Side-chain changes in a minibinder against Phytophthora BLOC-1 subunit 6

The target was biogenesis of lysosome-related organelles complex 1 (BLOC-1) subunit 6 from Phytophthora, or possibly one domain of it: MSNAFVATVQPSLDATIHRIAELKENQQRLLKVLEEQNAAIKSNRQLEDAAVVLEKLPFYAKKLQGIKLAMQEISTSTEKMKRRAEDLRIDAQSHAIKKENKRDAQSQWNKLYAAKSSSASAPPGPS

The starting design was a two-helix minibinder of 65 residues: SAEEIRKEIIKIIDEILDIIAQLLEIMKSKPSPESNKRILELAKKFAEKNSELEKKMKEFIKALQ

In silico complex, binder last:
């Protein structure tokens, strides 16, 4: 997993860290409000003010679910890259084996003086 | 161990979502001294877990490099 993978995902991860820092600041304000409400819990009005701050929790939950999906997406991309790398390794092995077999067949044809026996090439699909 | 850190991040997010769900459920009820104390306890856990999440995100980026 190379520097190209890191370069691809790092801007999204940095943006996510920035959003977490913003969320943390909002939570500190919320915690301060709740601590002040707790110290003065003898009034229903102060609790109603705290409830207004808590209204943002569903919005925060949606942002966190987005971050979770991004983390899951990174795993999918990593697994896809691992699979592609393994396929390339297997293709390279298969190509080497076919090249050796083709050389042996060509040697037999040369011994028989059979010129121009050609088959349509069916190469593996290298990229 | 970037994969282990990534799995830990997902676990921390699920814990935070659970705390939010509990806070939202308590807010459906009428306020009481007992519910206000519980809200404060959950809000403190919420703040602590978000700090942990931020730290793990930074560790994750370092582990990818």
């Amino acid at each position: 997993m190379s520097n190209a993978f890191v370069a691809t995902v790092q801007p999204s991860l940095d943006a996510t860290i920035h959003r977490i820092a913003e969320l943390k600041e909002n939570q500190q304000r919320l915690l301060k409000v709740l601590e002040e409400q707790n110290a003065a819990i003898k009034s229903n009005r102060q609790l109603e003010d705290a409830a207004v701050v808590l209204e943002k929790l569903p919005f925060y939950a949606k942002k966190l679910q987005g971050i979770k999906l991004a983390m899951q997406e990174i795993s999918t991309s990593t697994e896809k890259m691992k699979r592609r790398a393994e396929d390339l390794r297997i293709d390279a092995q298969s190509h080497a084996i076919k090249k050796e077999n083709k050389r042996d067949a060509q040697s037999q044809w040369n011994k028989l003086y059979a010129a121009k026996s050609s088959s349509a090439s069916a190469p593996p699909g290298p990229s | 161990s970037a994969e282990e850190i990534r799995k830990e991040i997902i676990k921390i997010i699920d814990e935070i979502l659970d705390i939010i769900a509990q806070l939202l459920e308590i807010m459906k009820s009428k306020p009481s001294p007992e519910s206000n104390k519980r809200i404060l306890e959950l809000a403190k856990k919420f703040a602590e877990k978000n700090s942990e999440l931020e730290k793990k995100m930074k560790e994750f980026i370092k582990a990818l490099q």

At the outset, binder helix 1 laid a row of nonpolar side chains along target L54 to S75, while helix 2 ran mainly along target L13 to L47. All structures and binding effects described here were computed, and none was measured in an experiment. Residues belong to the binder unless labelled as the target's, and each candidate was made from and compared with the working design, the best one up to that point.

1. I13L and L17K changed the middle of helix 1, where I13 had touched target L64, I67 and K68, and L17 had touched target A61, L64 and Q65. The candidate ranked lower and was dropped. It could not be placed reliably on the target. A charge on this largely nonpolar face was a plausible cause, although the altered branching at position 13 may also have mattered.

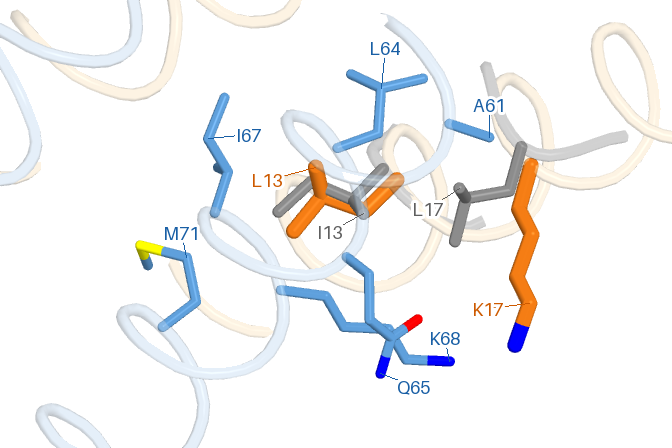
I13L and L17K are shown with old side chains in gray, new ones in orange, and target residues, including A61, L64, Q65 and K68, in blue. Only one of the repeated predictions is pictured each time, with dashes for its possible hydrogen bonds; the discussion ignores those that don't recur across predictions.

2. I61W enlarged a residue near the end of helix 2 that had rested against target L13 and I17. The ranking was about the same, and isoleucine stayed. The tryptophan met target Q10 and L13 as the binder shifted, apparently trading one patch of surface for another.

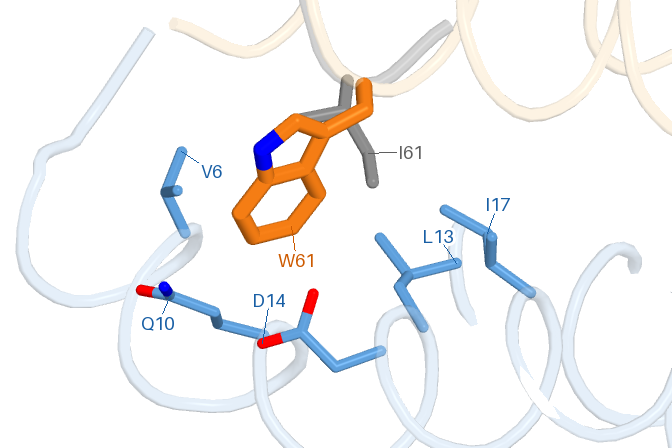
I61W is shown with target Q10, L13 and I17.

3. I9A and N50G cut back two side chains: I9 had leaned on target M71, and N50 had hydrogen-bonded to target Q27. The pair was predicted to bind more weakly and was set aside. No dependable arrangement of the complex emerged. Lost packing, a lost hydrogen bond or glycine's tendency to loosen a helix could each have contributed.

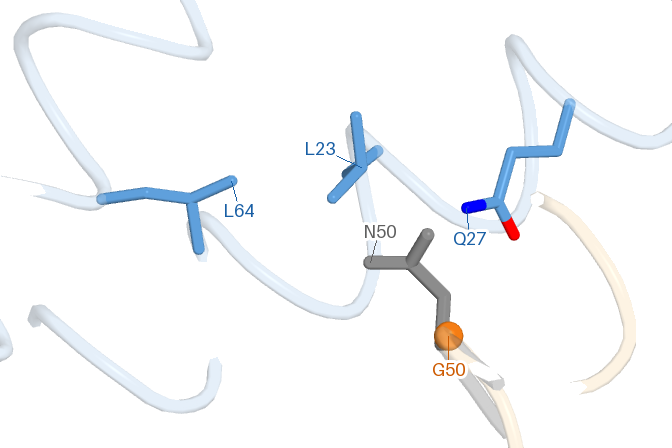
N50G is shown with target L23, Q27 and L64.

4. I13V shortened the isoleucine lying against target L64, I67 and K68. Predicted binding hardly moved, and the working design kept I13. Valine reached only target L64, which suggested that a smaller branched, nonpolar residue preserved what mattered most here.

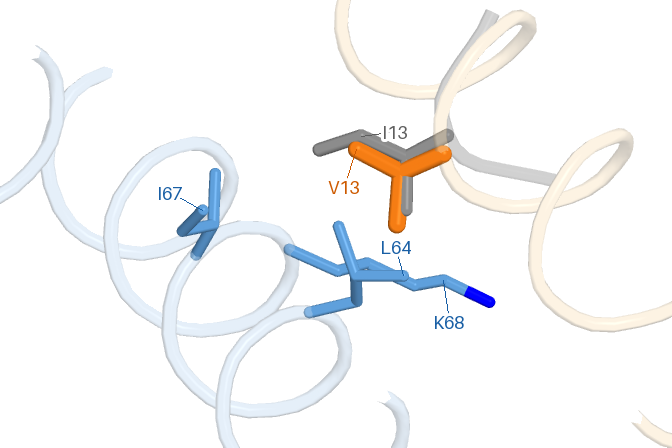
I13V is shown beside target L64, I67 and K68.

5. L23R replaced a helix 1 leucine touching target L57, and F60Y added a hydroxyl to a helix 2 ring touching target L13, M71 and I74. This candidate ranked higher and became the working design. R23 still lay against target L57, while Y60 kept only target M71. The binder shifted: M27 gained target A50 and V53, F46 now faced target L57 and Y60, and E54 faced target L31. The new seating may have supplied the benefit, but neither change could be credited alone.

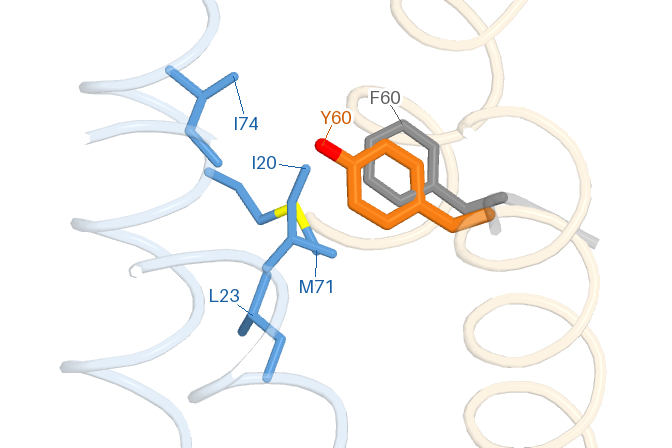
F60Y is shown near target I20, L23, M71 and I74, with the old binder laid onto the new pose.

6. R23L restored leucine where arginine had touched target L57, and E54Q neutralized a glutamate lying against target L31. The candidate ranked about level and was not adopted. L23 touched target L54 and L57, and Q54 added a hydrogen bond to target E35, but M27 lost target A50 and V53. Gains and losses may have cancelled.

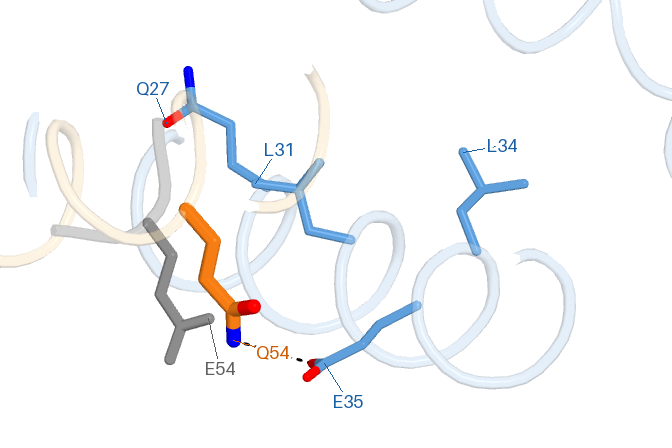
E54Q is shown with target L31, L34 and E35.

7. F46R put a flexible, charged side chain in place of the helix 2 ring that met target L57 and Y60. Predicted binding was little changed, so phenylalanine remained. Arginine kept the contact with target L57, probably through its hydrocarbon stem. Elsewhere, N50 gained a hydrogen bond to target N38 and L40 lost target L47, in what looked like an even exchange.

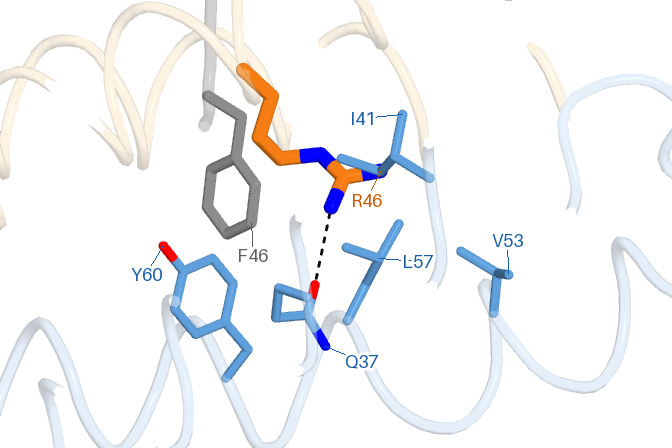
F46R is shown among target Q37, I41, L57 and Y60.

8. R6L and R23N removed both arginines of helix 1. R6 had lain across target M71 and I74 and hydrogen-bonded to target S75, while R23 had touched target L57. The candidate ranked far lower and was discarded. Its position on the target was too uncertain to read. Leucine could not supply the side-chain hydrogen bond and asparagine lacked arginine's reach, so either loss might have been responsible.

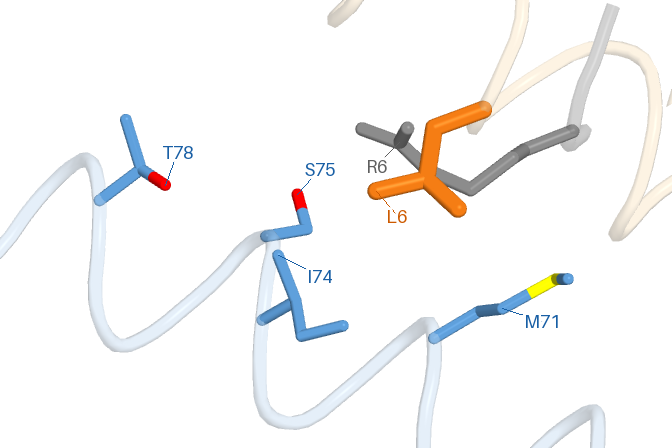
R6L is shown with target M71, I74 and S75.

9. M27A trimmed a helix 1 methionine touching target A50, V53 and L54, and L64P replaced a leucine in the terminal loop touching target I20. The pair was predicted to bind more tightly, and both changes were carried forward. A27 retained only target L54, which R23 now also reached, and P64 had no lasting contact. These contacts did not readily explain the gain.

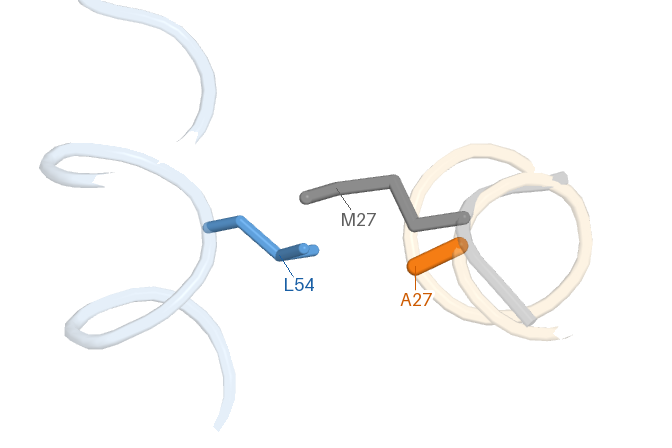
M27A is shown beside target L54, with the old binder laid onto the new pose.

10. R6K altered the arginine that met target M71, I74 and S75, and L40F enlarged a helix 2 leucine resting on target L47. The result ranked lower and was not kept. Lysine touched target M71 and S75 without the hydrogen bond, and phenylalanine found no steady partner. Positive charge alone may have been insufficient at position 6, or the ring may have fitted poorly at position 40.

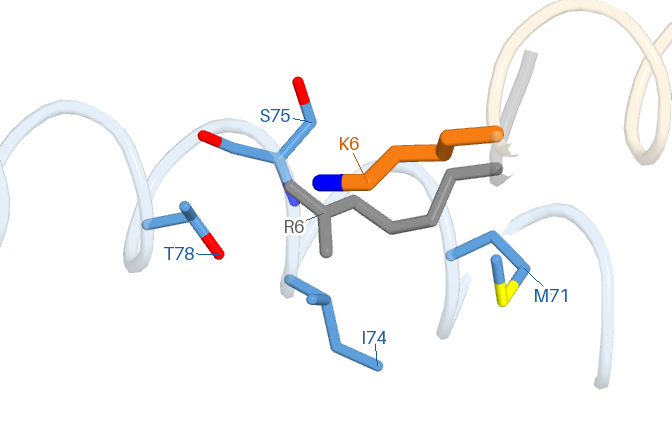
R6K is shown with target M71, I74 and S75.

11. F46R was tried again, now alongside A27 and P64, with the phenylalanine still against target L57 and Y60. This time it ranked higher and entered the working design. Arginine kept target L57 while adding a hydrogen bond to target Q37 and a salt bridge to target E48, and R23 bonded to the backbone of that same glutamate. R46 had lacked these polar partners in candidate 7, suggesting that it paid off only when its charged tip was engaged.

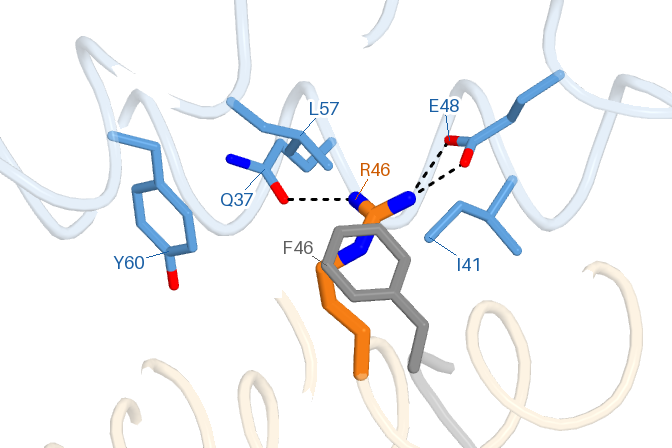
F46R is shown among target Q37, E48, L57 and Y60.

12. L53W placed a bulky ring on helix 2 where leucine had touched target L34. The candidate was predicted to bind more weakly, and leucine stayed. Tryptophan spread over target L30, L31, L34 and I67, but R23 and L24 lost target V53, and R46 lost target L57. The added bulk probably disturbed the fit farther along the helices.

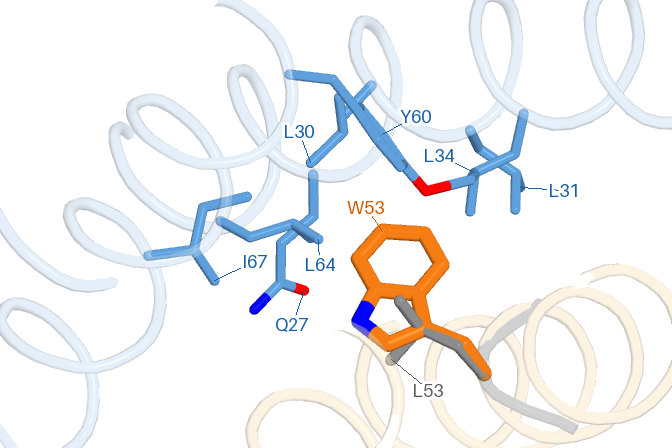
L53W is shown with target L30, L31, L34 and I67.

13. I61L moved the branch point of a residue that by now lay against target Q27 and Q28 and made a backbone hydrogen bond with target K24. It ranked lower and was dropped. Leucine touched target K24 and Q28 but lost both that bond and target Q27. Shape seemed to matter in this seating, although tryptophan had been tolerated before the binder shifted.

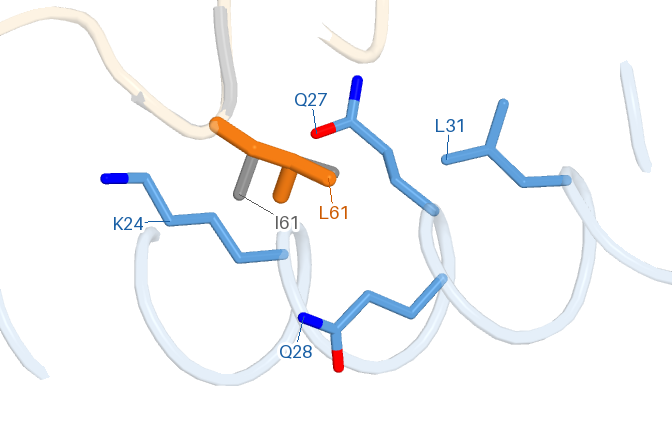
I61L is shown with target K24, Q27 and Q28.

14. L40M replaced the leucine on target L47, and Y60F removed the hydroxyl from a ring then touching target L23, Q27 and M71. Predicted binding was far weaker, and neither change was kept. Methionine only grazed target R45, and phenylalanine lost target M71. I39 also left target L47, and A47 and S51 lost their hydrogen bonds to target N38. Helix 2 appeared to have loosened, through either change or both.

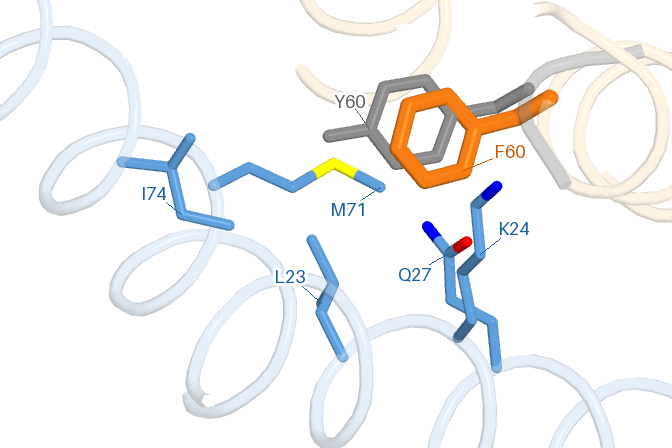
Y60F is shown with target L23, Q27 and M71.

15. R6G removed the side chain that met target M71, I74 and S75, and I16F enlarged a helix 1 residue touching target Y60 and L64. The candidate ranked far lower and was discarded. F16 kept the same partners, whereas G6 scarcely reached target M71, and the hydrogen bonds from E3 to target S75 and from R46 to target Q37 disappeared. The contacts pointed toward the missing arginine, without excluding crowding by the ring.

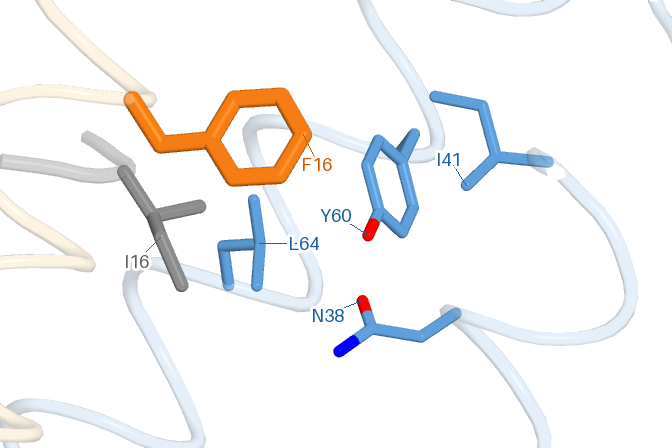
I16F is shown with target N38, I41, Y60 and L64.

16. R23L, now made alone, replaced an arginine that touched target V53 and L57 and bonded to the backbone of target E48. The candidate was predicted to bind more weakly, so R23 remained. Leucine met target L54 and L57, while hydrogen bonds from A47 to target N38 and from N50 to target Q37 were lost. Arginine's length and polar tip probably helped seat both helices. In candidate 6, E54Q or the different surroundings may have hidden this cost.

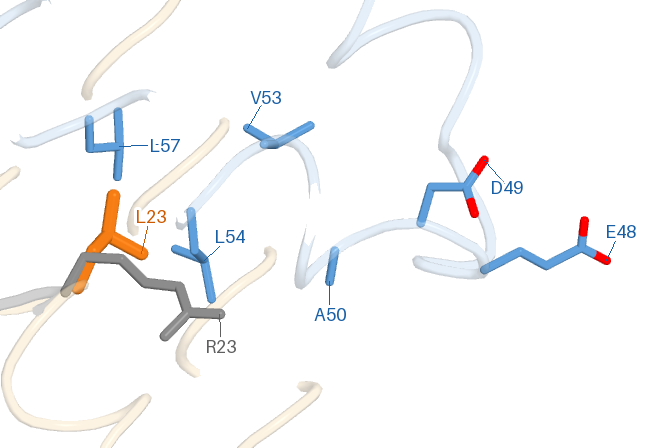
R23L is shown with target E48, V53, L54 and L57.

17. D14Q neutralized the helix 1 aspartate paired with target K68. N50D charged a helix 2 asparagine that touched target L34 and hydrogen-bonded to target Q37, N38 and Y60. The pair ranked far lower and was set aside. The complex could not be modelled with confidence. Likely causes, not separable here, were the lost salt bridge and the replacement of a hydrogen-bond donor by a carboxylate within the interface.

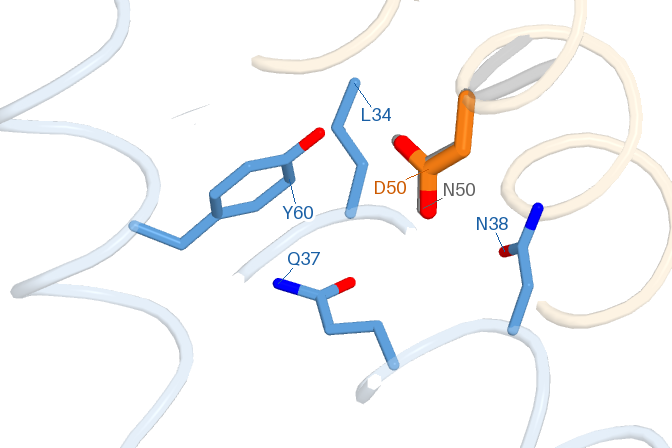
N50D is shown with target L34, Q37, N38 and Y60, with the variant laid onto the earlier design's pose.

18. E54S shortened a glutamate that rested on target L31, close to the like charge of target E35. The candidate was predicted to bind more tightly and became the working design. Serine only brushed target L31 and L34, so relief of repulsion was the likely benefit. Glutamine had also removed the charge in candidate 6, but in company with R23L. R23 here lost its bond to the backbone of target E48, which suggested that this bond was dispensable.

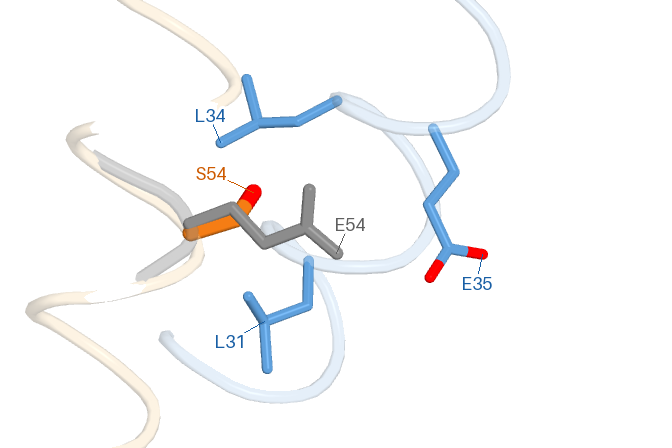
E54S is shown with target L31, L34 and E35.

Candidate 18 was the best design overall, carrying L23R, M27A, F46R, E54S, F60Y and L64P. It ranked far higher than the starting design, and its interface was predicted with confidence. Its sequence was: SAEEIRKEIIKIIDEILDIIAQRLEIAKSKPSPESNKRILELAKKRAEKNSELSKKMKEYIKAPQ

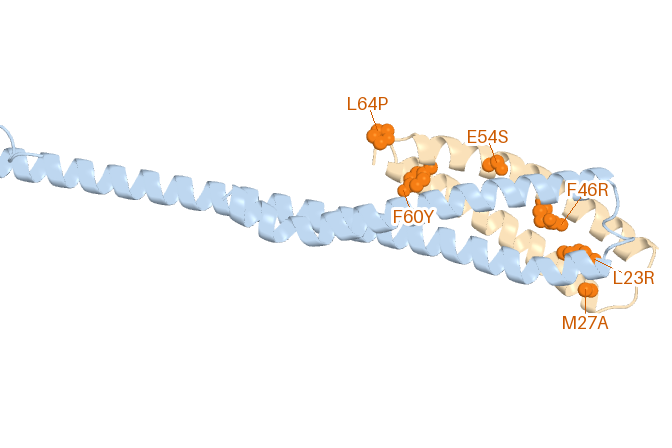
The whole final complex is shown with the target in pale blue, the binder in pale orange and the side chains that differ from the start as orange spheres.

On helix 1, the predictions favored keeping an aliphatic ridge of I9, I10, I13, I16, L17 and I20 against the target surface from L57 to M71. Charged residues flanked it: R6 reached target S75, D14 paired with target K68, and R23 laid its long side chain against target L54 and L57. Alanine sufficed at position 27. Every candidate that replaced R6 ranked lower, although each carried a second change.

On helix 2, they favored alternating nonpolar and polar patches. I39 and L40 covered target L47, then R46, N50, S51 and the backbone of A47 formed hydrogen bonds around target Q37 and N38. L53 and M57 covered target L30, L31 and L34, a small neutral residue suited position 54, and Y60 and I61 sat around target Q27.

The predictions argued against an acid near target E35, tryptophan at position 53, and leucine at positions 23 or 61. Paired changes cast less certain doubt on a charge at positions 17 or 50 and on replacing L40. Overall, this target appeared to reward well-matched polar partners and moderately sized nonpolar side chains more than added bulk.